The target was a DsbA family protein from Blastomonas marina.

Target sequence: MMLKQITAAFAAVLAIGAAPPQSKNFVTNVTRTATGSHLIGNPEAKDTLVEFVSYTCGHCAAFEREGAELMKAQYVATGRMKFEVRHRVLNVVDMTVATGVHCLPTAKFFTAHSAMLRSQDKWLAKASSATASQQARWKAGTPRDKMRAVASDIGLYDMLVRHGLSRSQLDNCFGDPAVYQPITDQTAAASKRGINGTPTFELNGVRLAAITARDVLFVLENAIKR

Starting minibinder: MIEELKEEILELIDEINSDEKRSLRVFYRAVRDGGDGSVKIIIAISLEDDDDPVDYEFKVFLIDERDVTEDELRELIRFLRRLNR

Here is the predicted structure of the unmutated complex.
Amino acid sequence: MMLKQITAAFAAVLAIGAAPPQSKNFVTNVTRTATGSHLIGNPEAKDTLVEFVSYTCGHCAAFEREGAELMKAQYVATGRMKFEVRHRVLNVVDMTVATGVHCLPTAKFFTAHSAMLRSQDKWLAKASSATASQQARWKAGTPRDKMRAVASDIGLYDMLVRHGLSRSQLDNCFGDPAVYQPITDQTAAASKRGINGTPTFELNGVRLAAITARDVLFVLENAIKR
Amino acid sequence: MIEELKEEILELIDEINSDEKRSLRVFYRAVRDGGDGSVKIIIAISLEDDDDPVDYEFKVFLIDERDVTEDELRELIRFLRRLNR
Repeated sequence: MMLKQITAAFAAVLAIGAAPPQSKNFVTNVTRTATGSHLIGNPEAKDTLVEFVSYTCGHCAAFEREGAELMKAQYVATGRMKFEVRHRVLNVVDMTVATGVHCLPTAKFFTAHSAMLRSQDKWLAKASSATASQQARWKAGTPRDKMRAVASDIGLYDMLVRHGLSRSQLDNCFGDPAVYQPITDQTAAASKRGINGTPTFELNGVRLAAITARDVLFVLENAIKR
Repeated sequence: MIEELKEEILELIDEINSDEKRSLRVFYRAVRDGGDGSVKIIIAISLEDDDDPVDYEFKVFLIDERDVTEDELRELIRFLRRLNR
């Protein structure tokens, strides 16, 4: 309780007390690519790390908890590397979360992306304990019908309202192929390249054996110039 | 003077990060920019509600050591001390 209140006051104090917005901090530079993936970092950086991700994958959640912040602070913010998230959807729950996060403005994508992976245990437990009736609704109707049923059952509406969406905005996105089709296309493209598990990392188009925070950061330390 | 203030910042960060009741994590690193050789100070702050981790925020501050003043470092120290309570 007091730490959360201090944390909120801390953010306000930094806005007042921190004088210099120093040179470019590239962790705020987010773009949506032509294929609908999300890219963060210095556009002039020579190196790009790509993560193929599923929101329902435990190892993806572990990377977010254990490595993603350090990777962004040390390599992305400093302009040394770009980081790109591509989706490799594994199931309808994953698809629903991905569509919901894509409903946010581009600049908010990475914050919500991280929040969903870091909170995976809470909402995935609801999906894992779904009744037969709930699962039947996840397979019935239009894409919008399916995703609305999943979102309701896992509490996604309440979670993404905290990131600035209304319930009606989410429902519109679940019904909008312009939002969800790029996610399907990314998955199909990944599958065609033999990427069937997550997380999968590529550095400059070269697939890494590394999938843990420790191993990925070790690769970056050796590969990314200062 | 500036060096002593940087050491105090590192100590405060270490104290914050040793707290088991963490809704706040702070990372500090000095990095040499390969382009112009300047030293950048990275301060990365992760804000998370222990009871509801969907309330997540991540902030990074970059400070060019050549441009930082003692007043700015003292202000950051006051801020970190407030968080460390």

All structures and outcomes below were predicted by computation, and none was tested in an experiment.

## Mutant 1

Val54Tyr replaced a binder loop valine that lay against target Met159 and Arg162 and hydrogen-bonded through its backbone to His163. Predicted affinity turned out about the same, so the starting sequence remained the working design. In a shifted pose, the tyrosine touched only Met159, and binder Asp51 lost its backbone hydrogen bond to target Lys122. The larger ring apparently offered no net benefit.

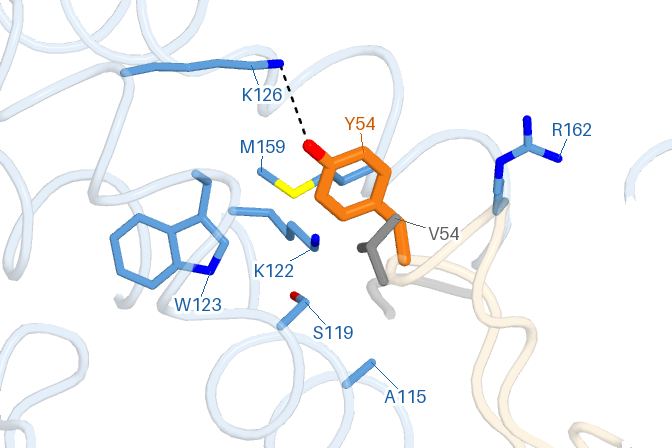
Val54Tyr near target Met159 and Arg162, with the old side chain gray, the new one orange and target residues blue. The close-ups each come from a single predicted structure, whose polar contacts are dashed; only those that persist from model to model count as bonds in the text.

## Mutant 2

Lys59Gly changed a third-strand residue with no consistent target contact, and Phe79Val shortened a second-helix residue resting on target Val13 and Leu14. This form was predicted to grip the target far less tightly. It could not be placed reliably, perhaps because valine covered less hydrophobic surface or glycine loosened the strand.

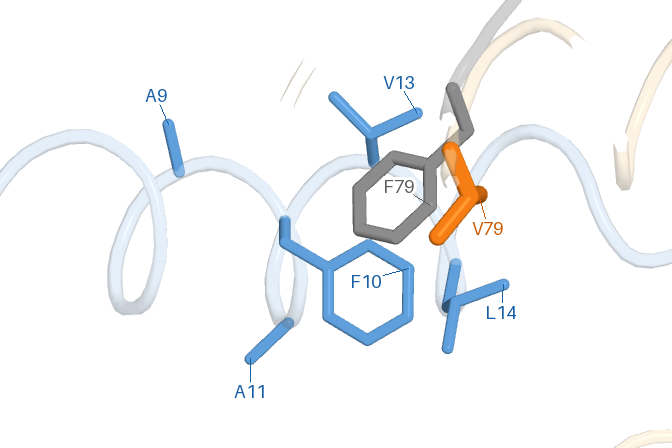
Phe79Val, overlaid on the earlier pose, near target Phe10, Val13 and Leu14.

## Mutant 3

Ile42Val trimmed a second-strand residue that touched target Ala73 and Thr78. The computed verdict was a probable improvement, and this became the working design. Valine kept Ala73, while the binder shifted so that Val31 met target Thr78 and Gly34 formed a backbone-to-backbone hydrogen bond with it. The smaller side chain may have made room for this arrangement, outweighing lost contacts from binder Phe27 to target Ala73 and binder Arg29 to target Gln74.

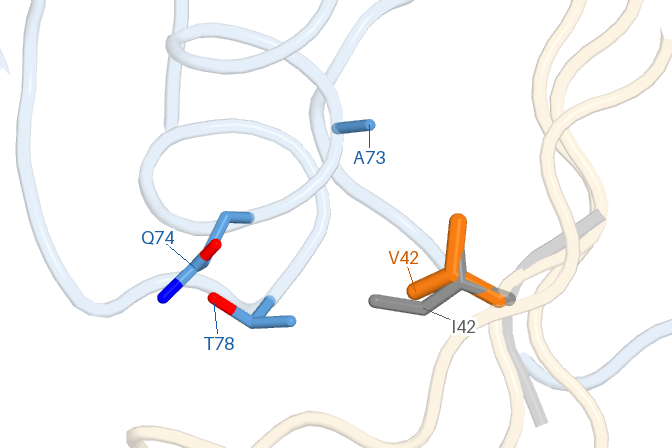
Ile42Val beside target Ala73, Gln74 and Thr78.

## Mutant 4

Val54Tyr was made in the new working design, where valine still contacted target Met159, Arg162 and His163. Recognition of the target was predicted to deteriorate. Tyrosine lay against Ser119 and Met159, and binder Asp55 lost its salt bridge to target Arg162, suggesting that the ring disturbed the loop's hold on that arginine.

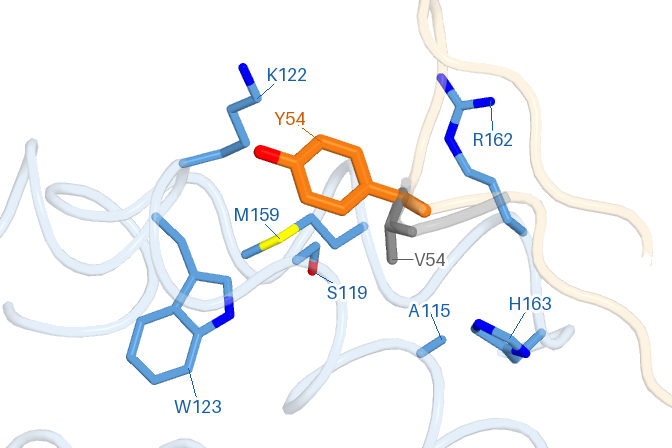
Val54Tyr near target Ser119, Met159, Arg162 and His163.

## Mutant 5

Gly34Asp replaced the loop glycine bonded to the backbone of target Thr78, and Val54Tyr replaced the valine beside target Met159, Arg162 and His163. The modelled complex showed impaired binding. Tyr54 fitted among target Ala115, Ser119, Met159, Arg162 and His163 and hydrogen-bonded to the Met159 backbone. However, Asp34 traded the Thr78 bond for contact with target Arg226, and binder Asp55 again lost its salt bridge. These losses may have outweighed the ring's packing.

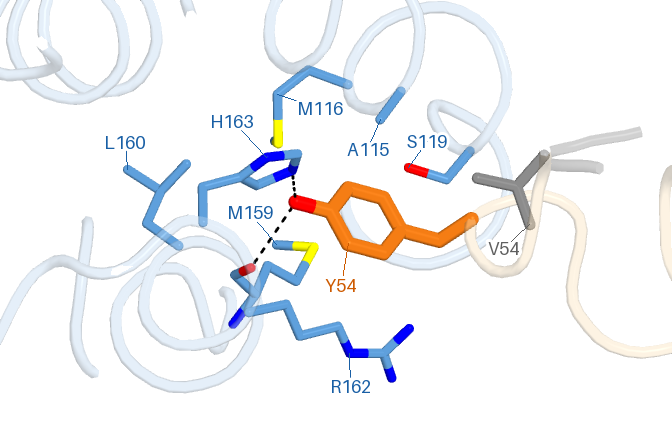
Val54Tyr among target Ala115, Ser119, Met159, Arg162 and His163.

## Mutant 6

Ser23Ile, Asp55Glu, Tyr56Ser and Arg82Pro came together. Binder Asp55 had paired with target Arg162, while third-strand Tyr56 had hydrogen-bonded to target Glu69 and touched Ser114, Ala115 and Arg118. The other two lacked regular contacts. Predicted affinity turned out far lower, with no dependable binding position. Removing the aromatic ring or putting proline into the second helix could explain this, but neither was tried alone.

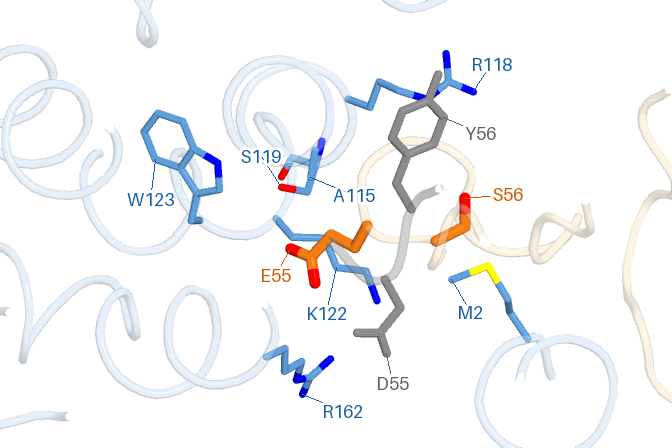
Tyr56Ser and Asp55Glu, overlaid on the earlier pose, near target Ala115, Arg118 and Arg162.

## Mutant 7

Glu20Trp and Leu47Tyr, at positions without steady contacts, accompanied Phe61Lys and Leu62Ile in the third strand. Phe61 had touched target Pro20, and Leu62 had touched target Asn25 and Thr78. This form was expected to hold the target much more loosely. Tyr47 reached target Leu3, Lys61 met target Leu14, and Ile62 added target Ser23 and Ala77. Binder Val31 and Gly34 lost their hold on target Thr78, which may have cost more than the new contacts supplied.

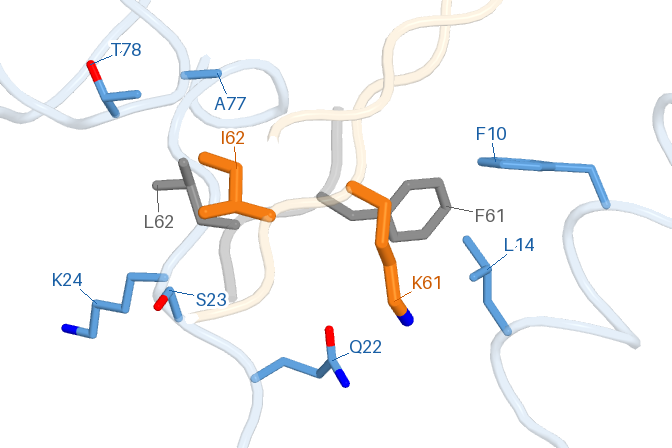
Leu62Ile and Phe61Lys near target Leu14, Ser23, Ala77 and Thr78.

## Mutant 8

Gly35Gln, Asp49Tyr and Asp52Glu altered loops, and Arg82Val altered the second helix. Gly35 had grazed target Thr78 and Asp52 had formed a salt bridge with target Arg162, while the others had no regular partner. The computed verdict was a probable large impairment. No reliable pose emerged, so contacts could not explain the loss.

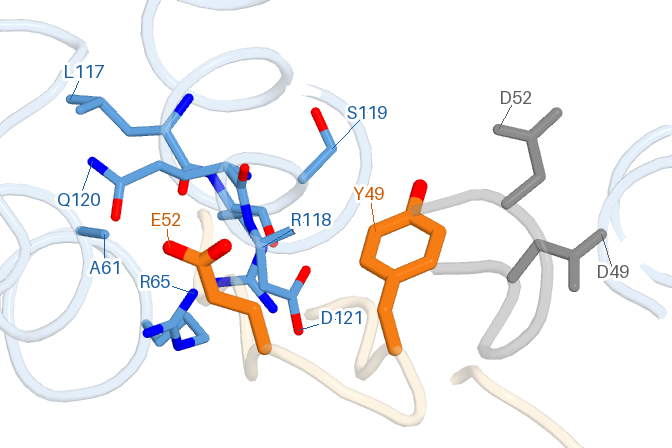
Asp49Tyr and Asp52Glu, overlaid on the earlier pose, near target Arg65, Arg118 and Ser119.

## Mutant 9

Leu62Val shortened the strand residue against target Asn25 and Thr78, and Val68Pro changed a loop residue with no consistent contact. Recognition was predicted to improve, and both substitutions entered the working design. Val62 added target Ser23 and Ala77. Target Thr78 gained a backbone hydrogen bond from binder Arg32 and packing from binder Lys40. Binder Phe27 regained target Ala73, although Val60 left target Ala77. Valine may have allowed closer seating and proline may have stiffened its loop, but their effects were not separated.

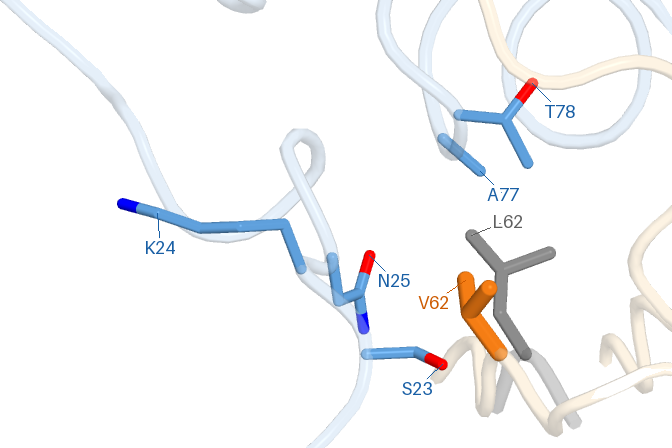
Leu62Val among target Ser23, Asn25, Ala77 and Thr78.

## Mutant 10

Val54Tyr was tried in this background, again replacing the valine against target Met159, Arg162 and His163. The modelled complex showed greatly impaired binding. Tyrosine touched Ser119, Lys122, Met159 and Arg162 but lacked the His163 bond. Binder Arg32 and Gly34 lost their hydrogen bonds to target Thr78, suggesting that accommodating the ring disturbed a distant part of the interface.

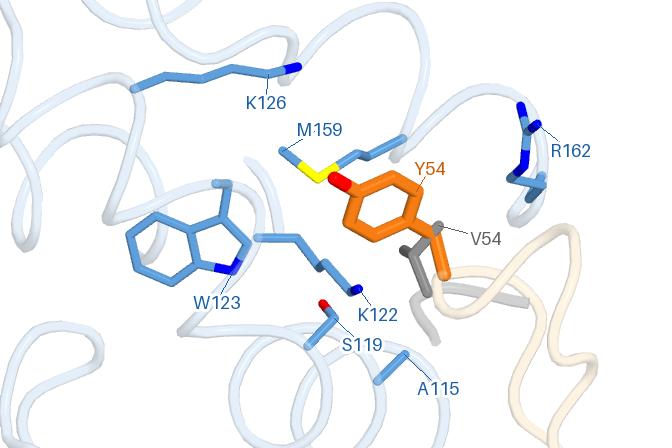
Val54Tyr near target Ser119, Lys122, Met159 and Arg162.

## Mutant 11

Val31Arg replaced a first-strand valine nestled against target Gln74 and Thr78. Computed affinity turned out much lower. Arginine found no stable partner, and binder Arg32, Gly34 and Lys40 all let go of target Thr78. A long, charged side chain probably could not fit where the compact valine had.

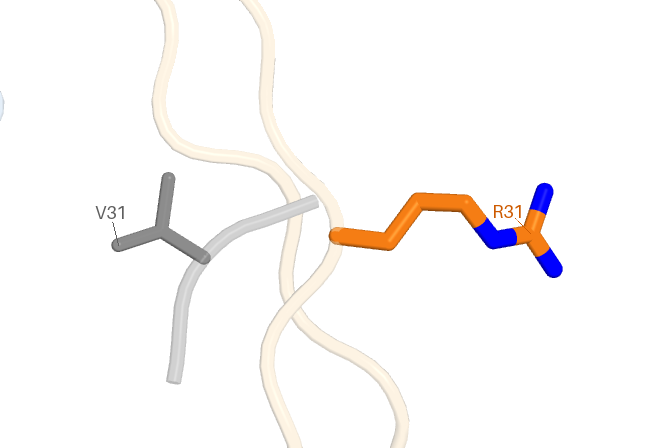
Val31Arg, with the old binder overlaid on the new pose and no target residue near enough to draw.

## Mutant 12

Arg25Tyr, Gly34Thr, Val60Leu and Asp64Asn were combined. First-strand Arg25 had formed a salt bridge with target Glu69, and Gly34 had bonded to target Thr78. In the third strand, Val60 had contacted target Asn25 and Val27, and Asp64 had brushed target Ser23. This form was predicted to grip far less tightly. Its placement was uncertain, possibly because several anchoring points changed at once.

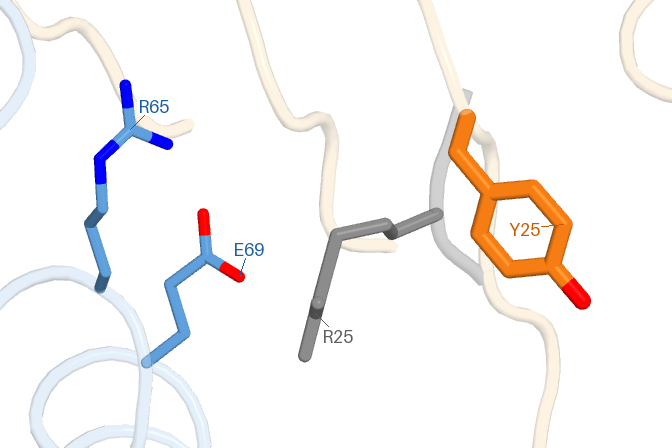
Arg25Tyr, overlaid on the earlier pose, near target Arg65 and Glu69.

## Mutant 13

Val31Ser put a small polar residue in place of the valine against target Gln74 and Thr78. The prediction was a probable severe impairment. Serine only grazed target Arg80, and binder Arg32, Gly34 and Lys40 again lost target Thr78. Together with the arginine result, this suggested that the position needed compact hydrophobic bulk.

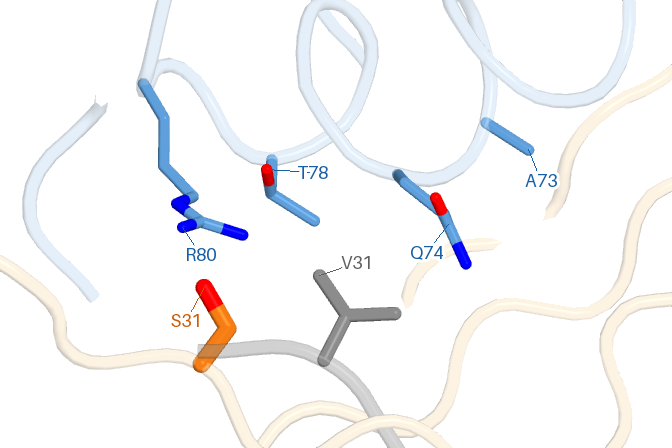
Val31Ser near target Gln74, Thr78 and Arg80.

## Mutant 14

Glu48Asp shortened a second-strand residue salt-bridged to target Arg118. It came with Asp51Glu, Phe61Pro and Ile63Met, at positions that had lightly touched target Lys122, Asn25 and Ser23, respectively. Recognition was expected to deteriorate sharply, and no trustworthy pose was found. Proline may have disrupted the third strand's hydrogen bonding, or the shorter acid may have fallen short of Arg118.

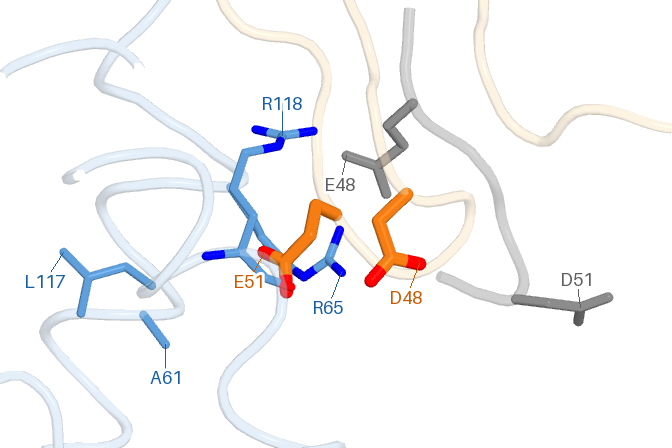
Glu48Asp and Asp51Glu, overlaid on the earlier pose, near target Arg65 and Arg118.

## Mutant 15

Gly37Glu added a charged side chain at a second-strand position with no regular target contact. The computed complex showed strongly impaired binding. Glutamate found no partner either, yet binder Arg32, Gly34 and Lys40 lost target Thr78. Glycine may have permitted a backbone shape that positioned the preceding loop.

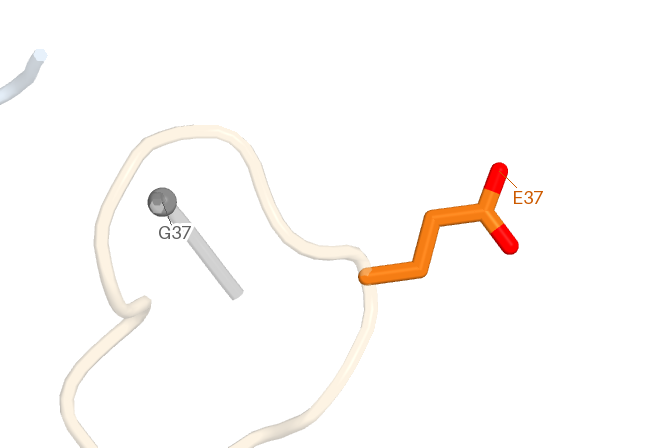
Gly37Glu, with the old binder overlaid on the new pose and no target residue within drawing range.

## Mutant 16

Arg25Trp replaced the arginine paired with target Glu69. Predicted affinity turned out lower. Tryptophan lay against Glu69 but could not complement its charge, so the missing salt bridge was the likely cause.

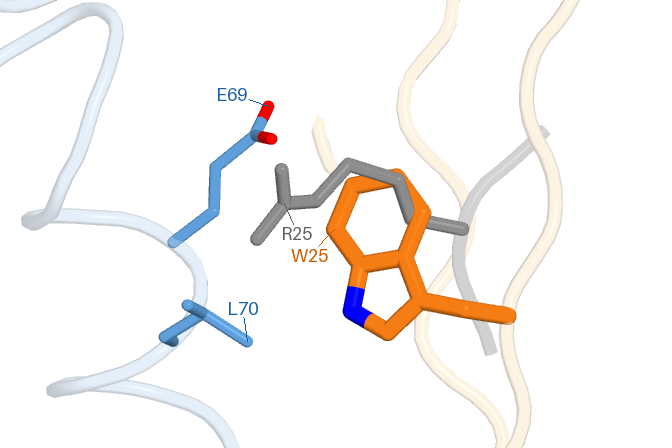
Arg25Trp near target Glu69 and Leu70, with the old binder overlaid on the new pose.

## Mutant 17

Ser18Gly in the first helix and Leu24Ala in the first strand, both at positions lacking steady contacts, joined Gly34Asp and Val54Tyr. Gly34 had bonded to target Thr78, and Val54 had contacted target Met159, Arg162 and His163. This form was predicted to grip the target more tightly and became the working design.

Tyr54 sat among target Ala115, Met116, Ser119, Met159, Arg162 and His163, hydrogen-bonding to His163 and the Met159 backbone. Binder Phe27, Arg29 and Val31 gained target Glu69, Leu70 and Arg80, respectively. Asp34 only brushed target Arg226, and binder positions 32, 34 and 40 gave up target Thr78. The well-seated ring may have compensated. Since Gly34Asp with Val54Tyr had fared worse in mutant 5, the gain probably depended on Ser18Gly, Leu24Ala or the substitutions inherited from mutant 9.

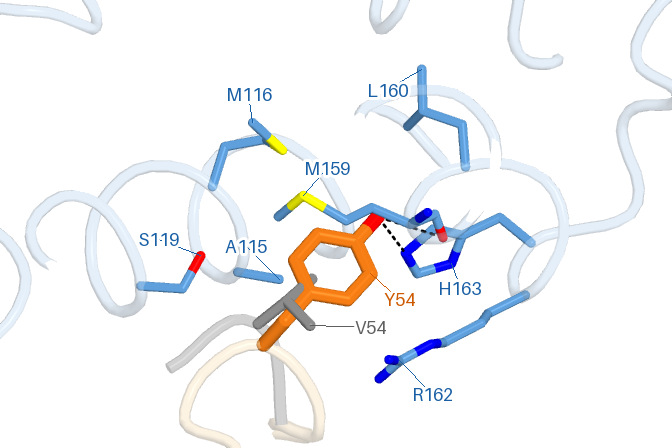
Val54Tyr among target Ala115, Met116, Ser119, Met159, Arg162 and His163.

## What the predictions favored

Mutant 17 was the best design overall, with far better predicted binding than the start. It carried Ser18Gly, Leu24Ala, Gly34Asp, Ile42Val, Val54Tyr, Leu62Val and Val68Pro.

Final sequence: MIEELKEEILELIDEINGDEKRSARVFYRAVRDDGDGSVKIVIAISLEDDDDPYDYEFKVFVIDERDPTEDELRELIRFLRRLNR

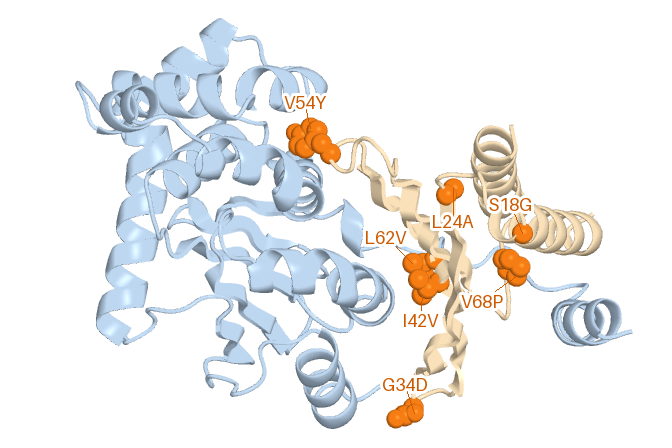
The final complex, with the target pale blue, the binder pale orange and side chains that differ from the start as orange spheres.

The predictions favored compact hydrophobic side chains facing the target's Ala73 to Thr78 stretch, with valines at binder positions 31, 42 and 62. Single substitutions supported the first two. Complementary charges also carried the interface: binder Arg25, Glu48 and Asp52 paired with target Glu69, Arg118 and Arg162, although only Arg25 was changed alone. The rings of binder Phe27, Tyr56 and Phe58 gathered around target Glu69. Tyrosine at binder position 54 was favored only in a combination that seated it between the target helices bearing Met116 and His163 with both hydrogen bonds formed. Alone, it was neutral or harmful.

The predictions argued against arginine or serine at binder position 31, glutamate in place of Gly37, and loss of the positive charge at position 25. Less certainly, because the evidence came from combined substitutions, they also disfavored shrinking binder Tyr56 or Phe79 and putting glycine or proline into the third strand.